# Changing a minibinder against a ketosteroid isomerase-like protein

Our target is a ketosteroid isomerase-like protein from Actinomycetes.

Target sequence: MIAPGNIATKTMTHGEAMVRRYYECVDNNDVEGLVALFQPDAVYRRPGYPAMVGHAEMAAFYRGGRKFSGGAHAFTAVLDTGTHVAVHGEFAGTLHGGTSMTLRFADFFEVGADGLFSRRDTYYFAPLG

Starting binder: MSILEELAEAVAEYFGLEEDYEPVEIEAYEEDDEDIEAIEKILKEKKIPKKVSITKDGDEISISLFLIPKKKKGKKKVVYVRFRFRKRKR

Predicted complex (target, then binder):
């Protein structure tokens, strides 16, 4: 039985909930869940790739274009202004060749009026490789 | 007992955590509508999974639930709740 009053309860914002779900989808290879968080014409950008527009291009990246075969995200900070969410964190992953690595990242999301992401830009602290 | 605490109890029971783990933290976002209809009537009477994610890290297990209830138009209301359970000392 759970004892009342022994559990710390914290609330979060809509934007924070969305980004936490985003990384859960990435880490679990849930591509359909991932693209469902974005507007149909959302713009997704990351180093080394042209901008990807819309669900089909984002899904194609996660199904075959991504450098990592797996990994996990850990957050240092999540900052939400209502229309923008910034995430600082560390990703521990495995490259397709089998090499394990960690990297620090910053991601910036924009949240549209419908509550879905309209844009995501990712930045790495250092170049991969 | 709050709706989130009731949900934590139901989640712990569903995943068999009651005996060995205790809940220590709930992090949540939901926009009321009678606590999104008593969290969809405790995930339709304890058959639980909506988009569930489970993570184990040492002595802790985190379980998150995510819903996007459908609506006609307007801003989508999501529900995200993350429960953190810690292994009991023996």
């Amino acid at each position: 039985m759970i004892a009342p009053g022994n559990i710390a309860t914290k609330t979060m914002t809509h934007g924070e909930a969305m980004v936490r779900r985003y990384y859960e989808c990435v880490d679990n290879n849930d591509v359909e869940g991932l693209v469902a968080l974005f507007q149909p014409d959302a713009v997704y950008r990351r180093p080394g790739y042209p901008a990807m527009v819309g669900h089909a291009e984002m899904a194609a990246f996660y199904r075959g274009g991504r450098k990592f075969s797996g990994g996990a995200h850990a957050f240092t900070a999540v900052l939400d202004t209502g229309t923008h969410v910034a995430v600082h964190g560390e990703f521990a992953g495995t490259l397709h060749g089998g090499t394990s690595m960690t990297l620090r990242f910053a991601d910036f999301f924009e949240v549209g009026a419908d509550g879905l992401f309209s844009r995501r830009d990712t930045y790495y602290f250092a170049p991969l490789g | 007992m709050s709706i989130l605490e009731e949900l934590a109890e139901a989640v712990a029971e569903y995943f068999g955590l009651e005996e060995d783990y205790e809940p220590v933290e709930i992090e949540a976002y939901e926009e009321d509508d009678e606590d999104i209809e008593a969290i969809e009537k405790i995930l339709k009477e304890k058959k639980i999974p909506k988009k569930v994610s489970i993570t184990k890290d040492g002595d802790e297990i985190s379980i998150s639930l995510f819903l996007i209830p459908k609506k006609k138009k307007g801003k989508k209301k999501v529900v995200y709740v993350r429960f953190r359970f810690r292994k009991r000392k023996r």

Every structure and outcome we discuss is computed by a model, and none has been measured.

## Mutant 1

We begin with E9N, V24F and Y80H, and predicted affinity falls sharply. In the starting binder, Y80 lies against the target's M12, A17 and R20 and hydrogen-bonds to its E24. A shorter histidine may not span that patch, but the mutant has no reliable placement, so we cannot assign blame. The starting design remains our baseline.

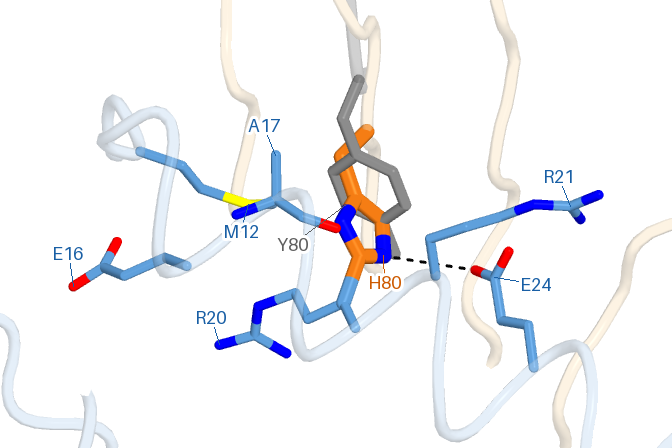
Y80H beside target M12, E16, A17, R20, R21 and E24, with the old side chain gray, the new orange and the target blue. Here and below, any dashes link polar atoms that lie close in one sampled model; the discussion ignores those that don't recur across predictions.

## Mutant 2

V78I, on its own, is predicted to be beneficial. On the binder's fourth strand, valine and isoleucine both touch H14 and M18 of a target helix. The extra carbon probably fills that space better while keeping a branched shape suited to strands. This becomes the baseline.

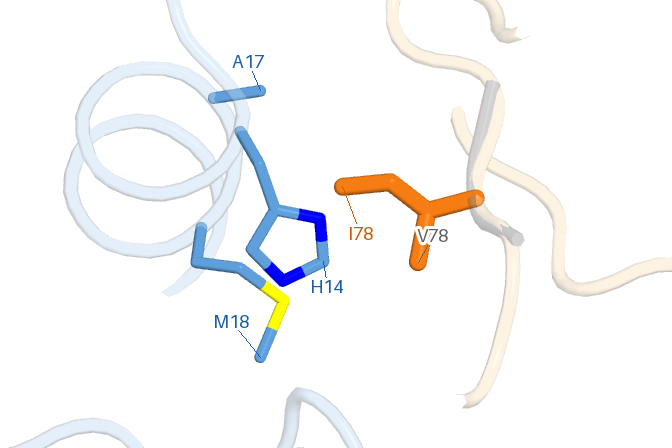
V78I beside target H14, A17 and M18.

## Mutant 3

With V24L, E25D, E27D and R88S, predicted binding is much weaker. On the baseline's first strand, E25 and E27 both meet target K10, E25 through a salt bridge. Aspartate keeps the charge but may lack the reach, though we have no trustworthy complex to check.

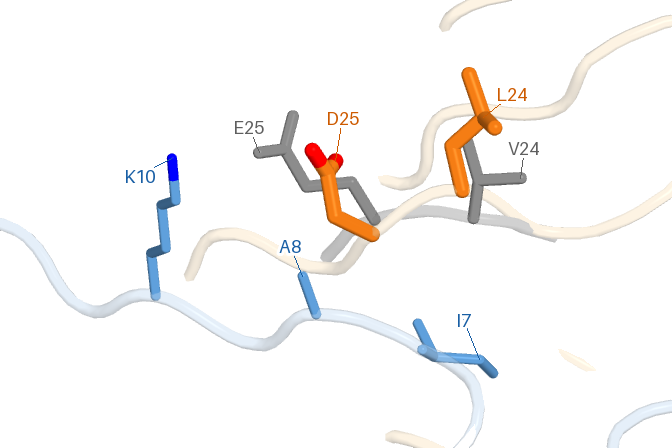
E25D and V24L, overlaid on the earlier pose, near target I7, A8 and K10.

## Mutant 4

Next come P23L, A28E, I68L and K76H, and predicted affinity rises. The binder's E28 keeps its backbone pairing with target K10 and M12 and adds a hydrogen bond to target T11. Binder L68 newly reaches target A36 and L116, while H76, in a binder loop, adds packing against target D114. Any of these could help, and we carry all four changes forward.

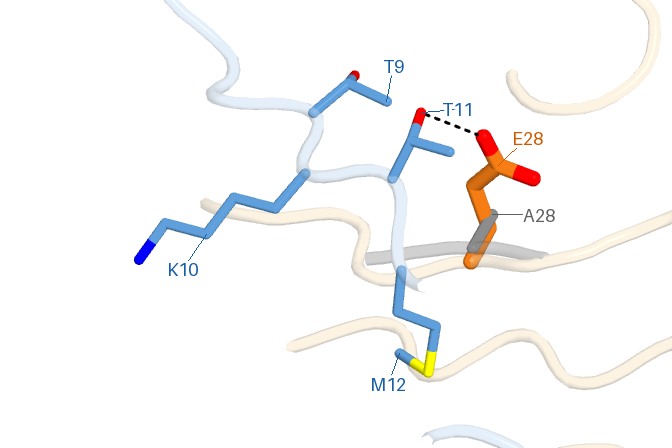
A28E beside target T9, K10, T11 and M12.

## Mutant 5

Y29E, S53K and I78L together score far below the baseline. The binder's Y29 covers target M12, T13, H14 and A17, and charged glutamate is probably a poor substitute for that ring. With no dependable pose, however, the other changes remain suspects.

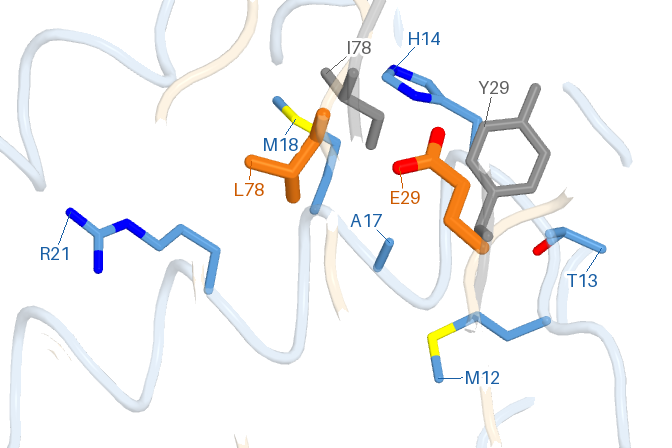
Y29E and I78L among target M12, T13, H14, A17, M18 and R21.

## Mutant 6

E22K, S53L and H76Y are predicted to be very harmful. The baseline's S53 hydrogen-bonds to target R21 and N28, which a leucine side chain cannot do, and tyrosine might crowd the loop beside target D114. These are guesses, since the mutant's position is uncertain.

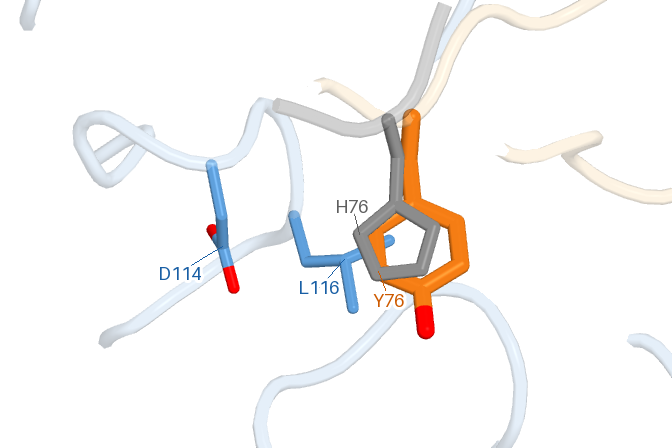
H76Y beside target D114 and L116.

## Mutant 7

Now take K51N, S53T and P69K: predicted binding is stronger. Binder T53, on the second strand, trades serine's hydrogen bonds for packing against target E24. Removing the binder's K51 might ease repulsion near target R21, but the contacts offer no clear explanation. All three changes join the baseline.

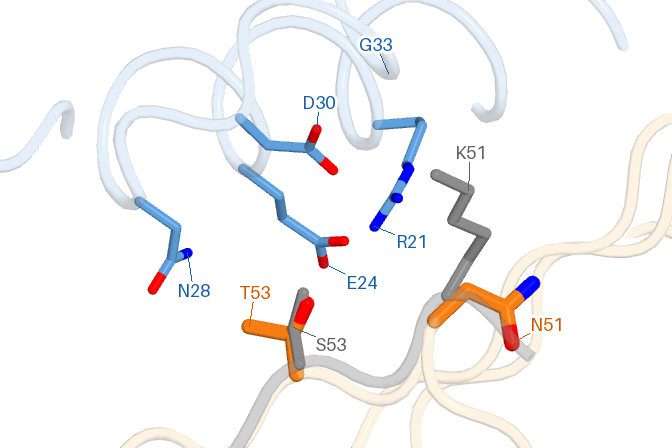
S53T and K51N near target R21, E24, N28, D30 and G33.

## Mutant 8

With I26F, E28I and Y80F, predicted affinity falls. Binder F26 loses the backbone bonds to target A8 and K10, and binder I28 no longer bonds to target T11 or M12. The binder's F80 lacks the hydroxyl that engaged target E24. Poorer hydrogen bonding is a plausible cause, though no change is isolated.

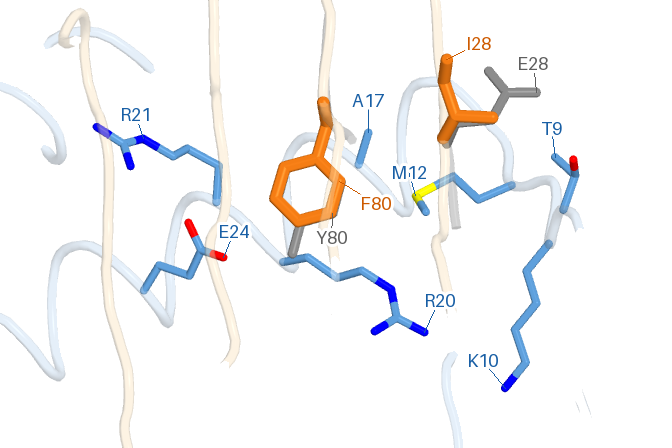
Y80F and E28I near target T9, K10, M12, A17, R20, R21 and E24.

## Mutant 9

E5Q, E9Q and I78Y are predicted to be strongly deleterious. Yet binder Y78 gains hydrogen bonds to target H14, and binder Q9 bonds to the backbone of target I2. Packing against target P4 and T9 disappears, but that hardly explains so large a drop. New hydrogen bonds guarantee nothing.

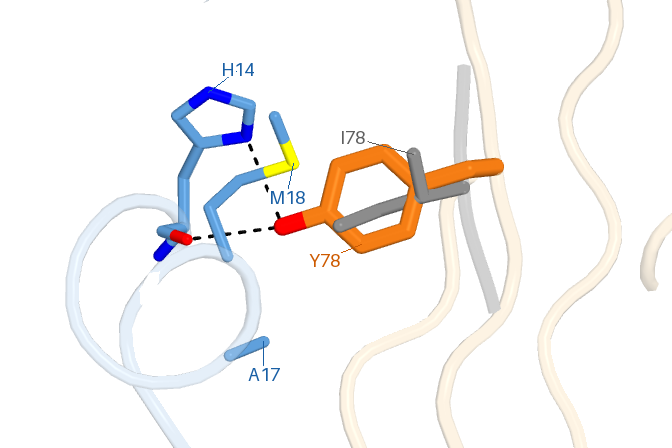
I78Y beside target H14, A17 and M18.

## Mutant 10

I26M alone scores below the baseline. Backbone pairing with target A8 and K10 survives, but contact with target T9 goes, as does the bond from binder E28 to target T11. Branched isoleucine probably steadies this strand better than flexible methionine.

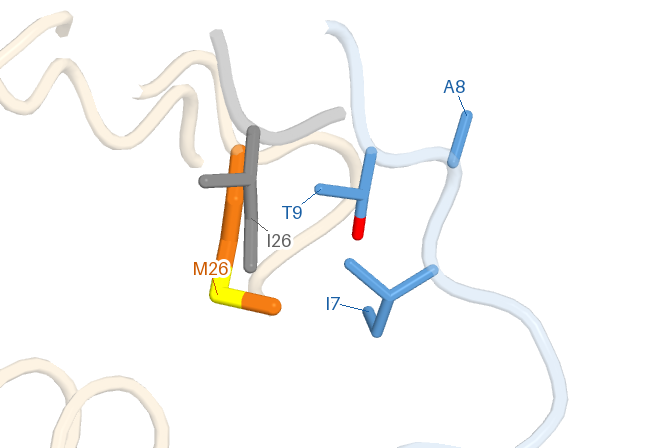
I26M beside target I7, A8 and T9.

## Mutant 11

Combine A12D, I26N and S64N, and predicted affinity falls steeply. Binder N26 hydrogen-bonds to target T9 but gives up the nonpolar contact with target I7. Binder N64 loses serine's hydrogen bond to target E24. Either loss could matter.

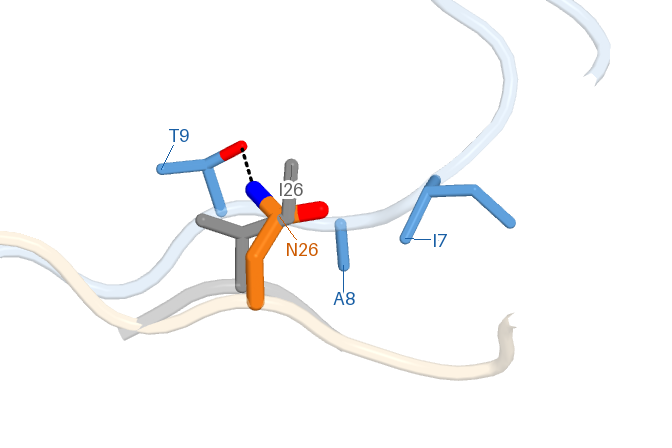
I26N beside target I7, A8 and T9.

## Mutant 12

For I26F, E28G, H76K and Y80F, predicted binding is far weaker. No convincing complex emerges. Both phenylalanines appear in mutant 8, and glycine may further loosen the strand that pairs with target K10 and M12.

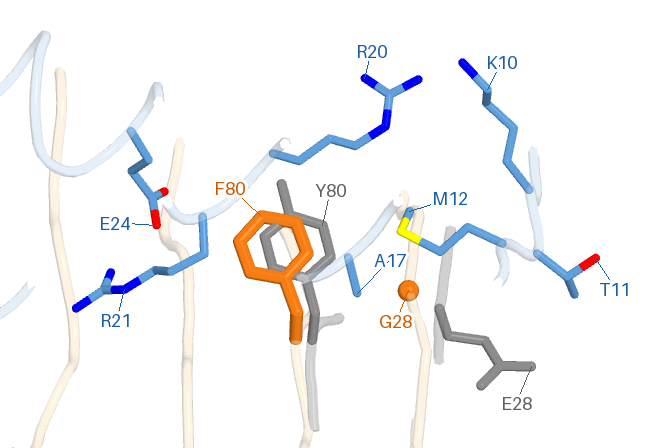
Y80F and E28G near target K10, T11, M12, A17, R20, R21 and E24.

## Mutant 13

L23P, H76K and I78V restore three starting residues, and the mutant scores far below the baseline. Binder P23 loses leucine's contact with target I2, and binder K76 loses histidine's additional bond to the backbone of target D114. Binder V78 still touches target H14 and M18, though mutant 2 suggests it fits less well.

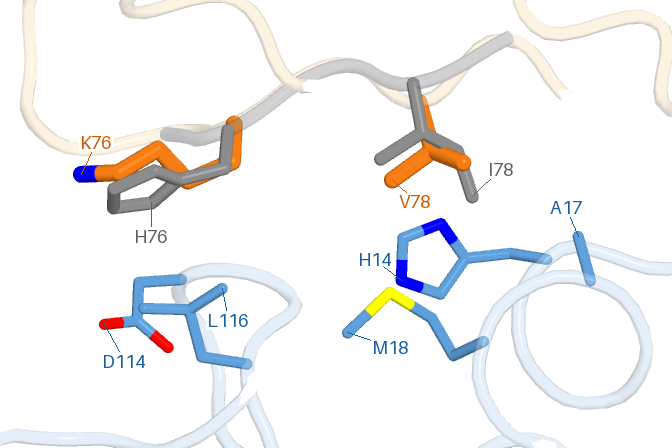
H76K and I78V near target H14, A17, M18, D114 and L116.

## Mutant 14

E28Q, G74Y and H76M are predicted to be highly deleterious. Binder Q28 keeps its backbone pairing but drops the bond to target T11, while binder M76 stops hydrogen-bonding to target D114. Both strand and loop may be less firmly anchored.

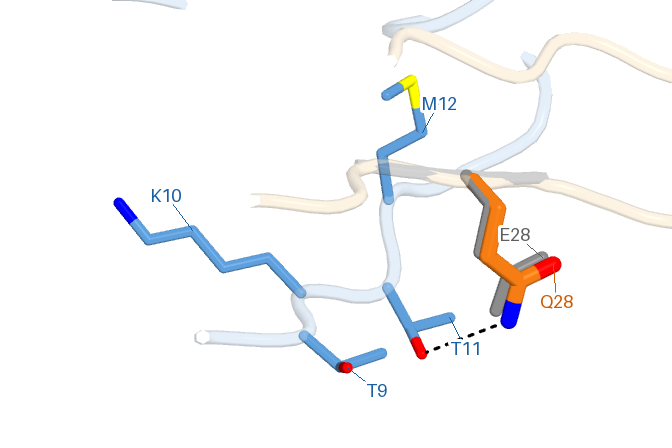
E28Q beside target T9, K10, T11 and M12.

## Mutant 15

With the single change F66L, predicted affinity falls a long way. From the binder's third strand, phenylalanine reaches target R21 and L37, whereas leucine touches only R21. The broad ring appears to bridge a surface that leucine cannot.

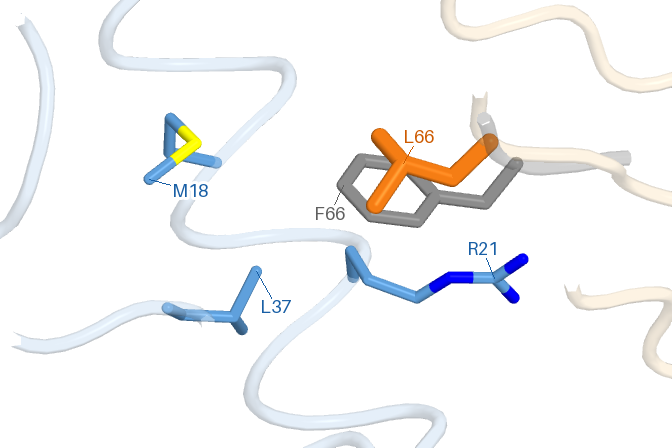
F66L beside target M18, R21 and L37.

## Mutant 16

E30V, T55S and K71R are predicted to be helpful. None of these positions consistently touches the target, before or after. Elsewhere, binder V24 regains backbone pairing with target A8, and binder L68 meets target L116 again. Those shifts also occur in losing mutants, so the gain is unexplained. We adopt this as the baseline.

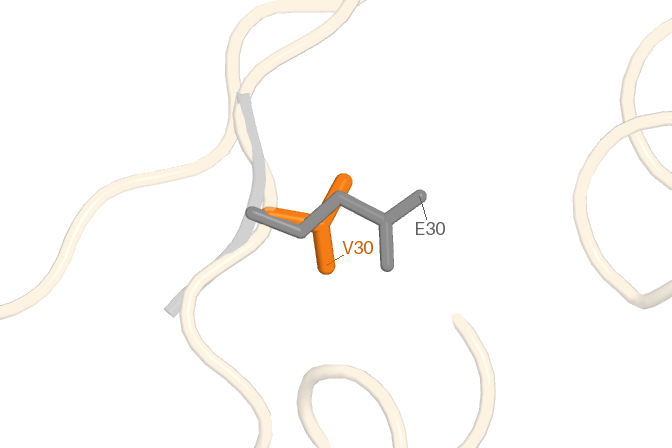
E30V, with no target residue close enough to draw.

## Mutant 17

L23M, F66L, K75L and I78V make predicted binding much weaker. Binder L66 and V78 both lose target M18, and L66 also loses target L37. The binder's L75 gives up lysine's packing against target H14, D114 and G115. Mutants 2 and 15 suggest that I78V and F66L both contribute.

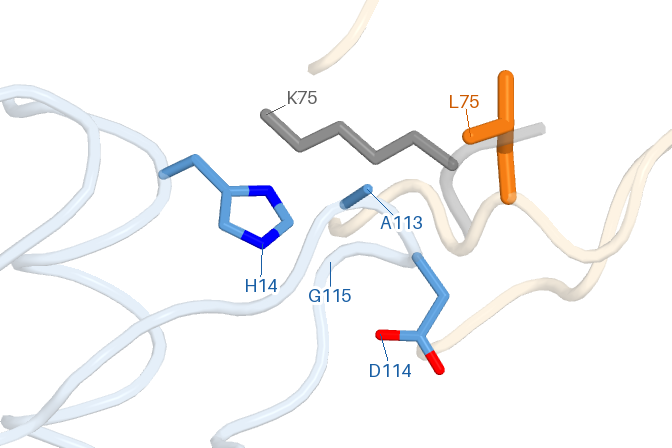
K75L near target H14, A113, D114 and G115.

## Mutant 18

A38K, K44E and I54V are predicted to be neutral. None of these binder positions makes lasting contact with the target, which may be why even a charge reversal is tolerated. We keep the baseline as it is.

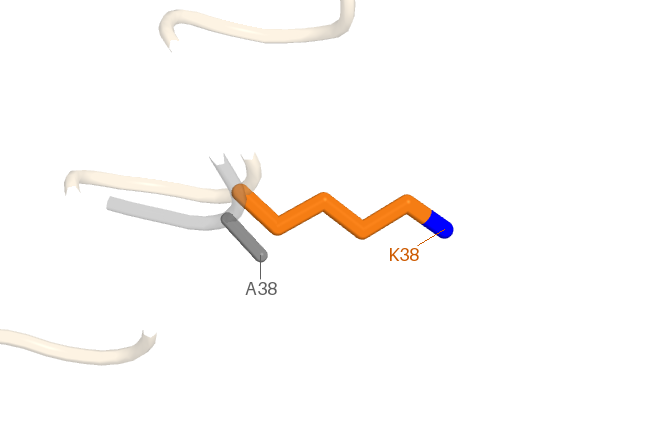
A38K, with no target residue near enough to show.

## Mutant 19

F66T is predicted to be harmful. Small, polar threonine keeps target R21 but loses the nonpolar M18 and L37 nearby, again suggesting that the ring's reach matters. The contacts do not tell us why the penalty is milder than leucine's.

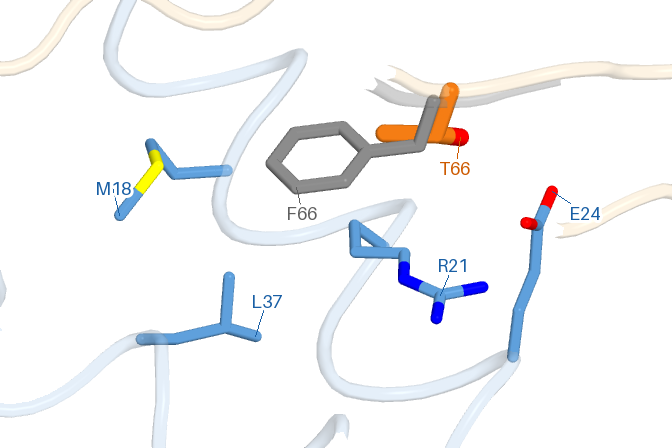
F66T beside target M18, R21, E24 and L37.

## What this target wants

Our best design is mutant 16, which scores far above the start and has a confidently predicted interface. It carries P23L, A28E, E30V, K51N, S53T, T55S, I68L, P69K, K71R, K76H and V78I.

Final binder: MSILEELAEAVAEYFGLEEDYELVEIEEYVEDDEDIEAIEKILKEKKIPKNVTISKDGDEISISLFLLKKRKKGKHKIVYVRFRFRKRKR

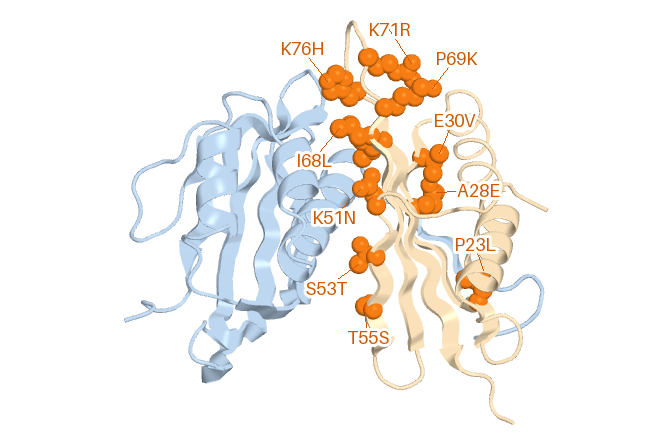
The final complex, with the target pale blue, the binder pale orange and side chains that differ from the start as orange spheres.

The predictions favor a binder strand whose positions 24, 26 and 28 pair with the backbone of target A8, K10 and M12, beside a sheet that covers the target's helical surface. Single changes give us the firmest preferences: branched, nonpolar isoleucine at binder position 26 against target I7 and T9, aromatic phenylalanine at 66 across target M18, R21 and L37, and isoleucine over valine at 78 against target H14 and M18.

More tentatively, from grouped changes, the predictions favor the binder's Y29 ring against target M12 and A17, and its K75 along the target loop. They also favor well-matched polar partners: binder E25 for target K10, binder E28 for target T11, binder H76 for target D114, and binder S64 and Y80 for target E24.

They argue against shrinking the side chains at binder positions 66 and 78, replacing its I26 with something flexible, polar or bulky, and giving up the hydrogen bonds that hold its strand and loop to the target.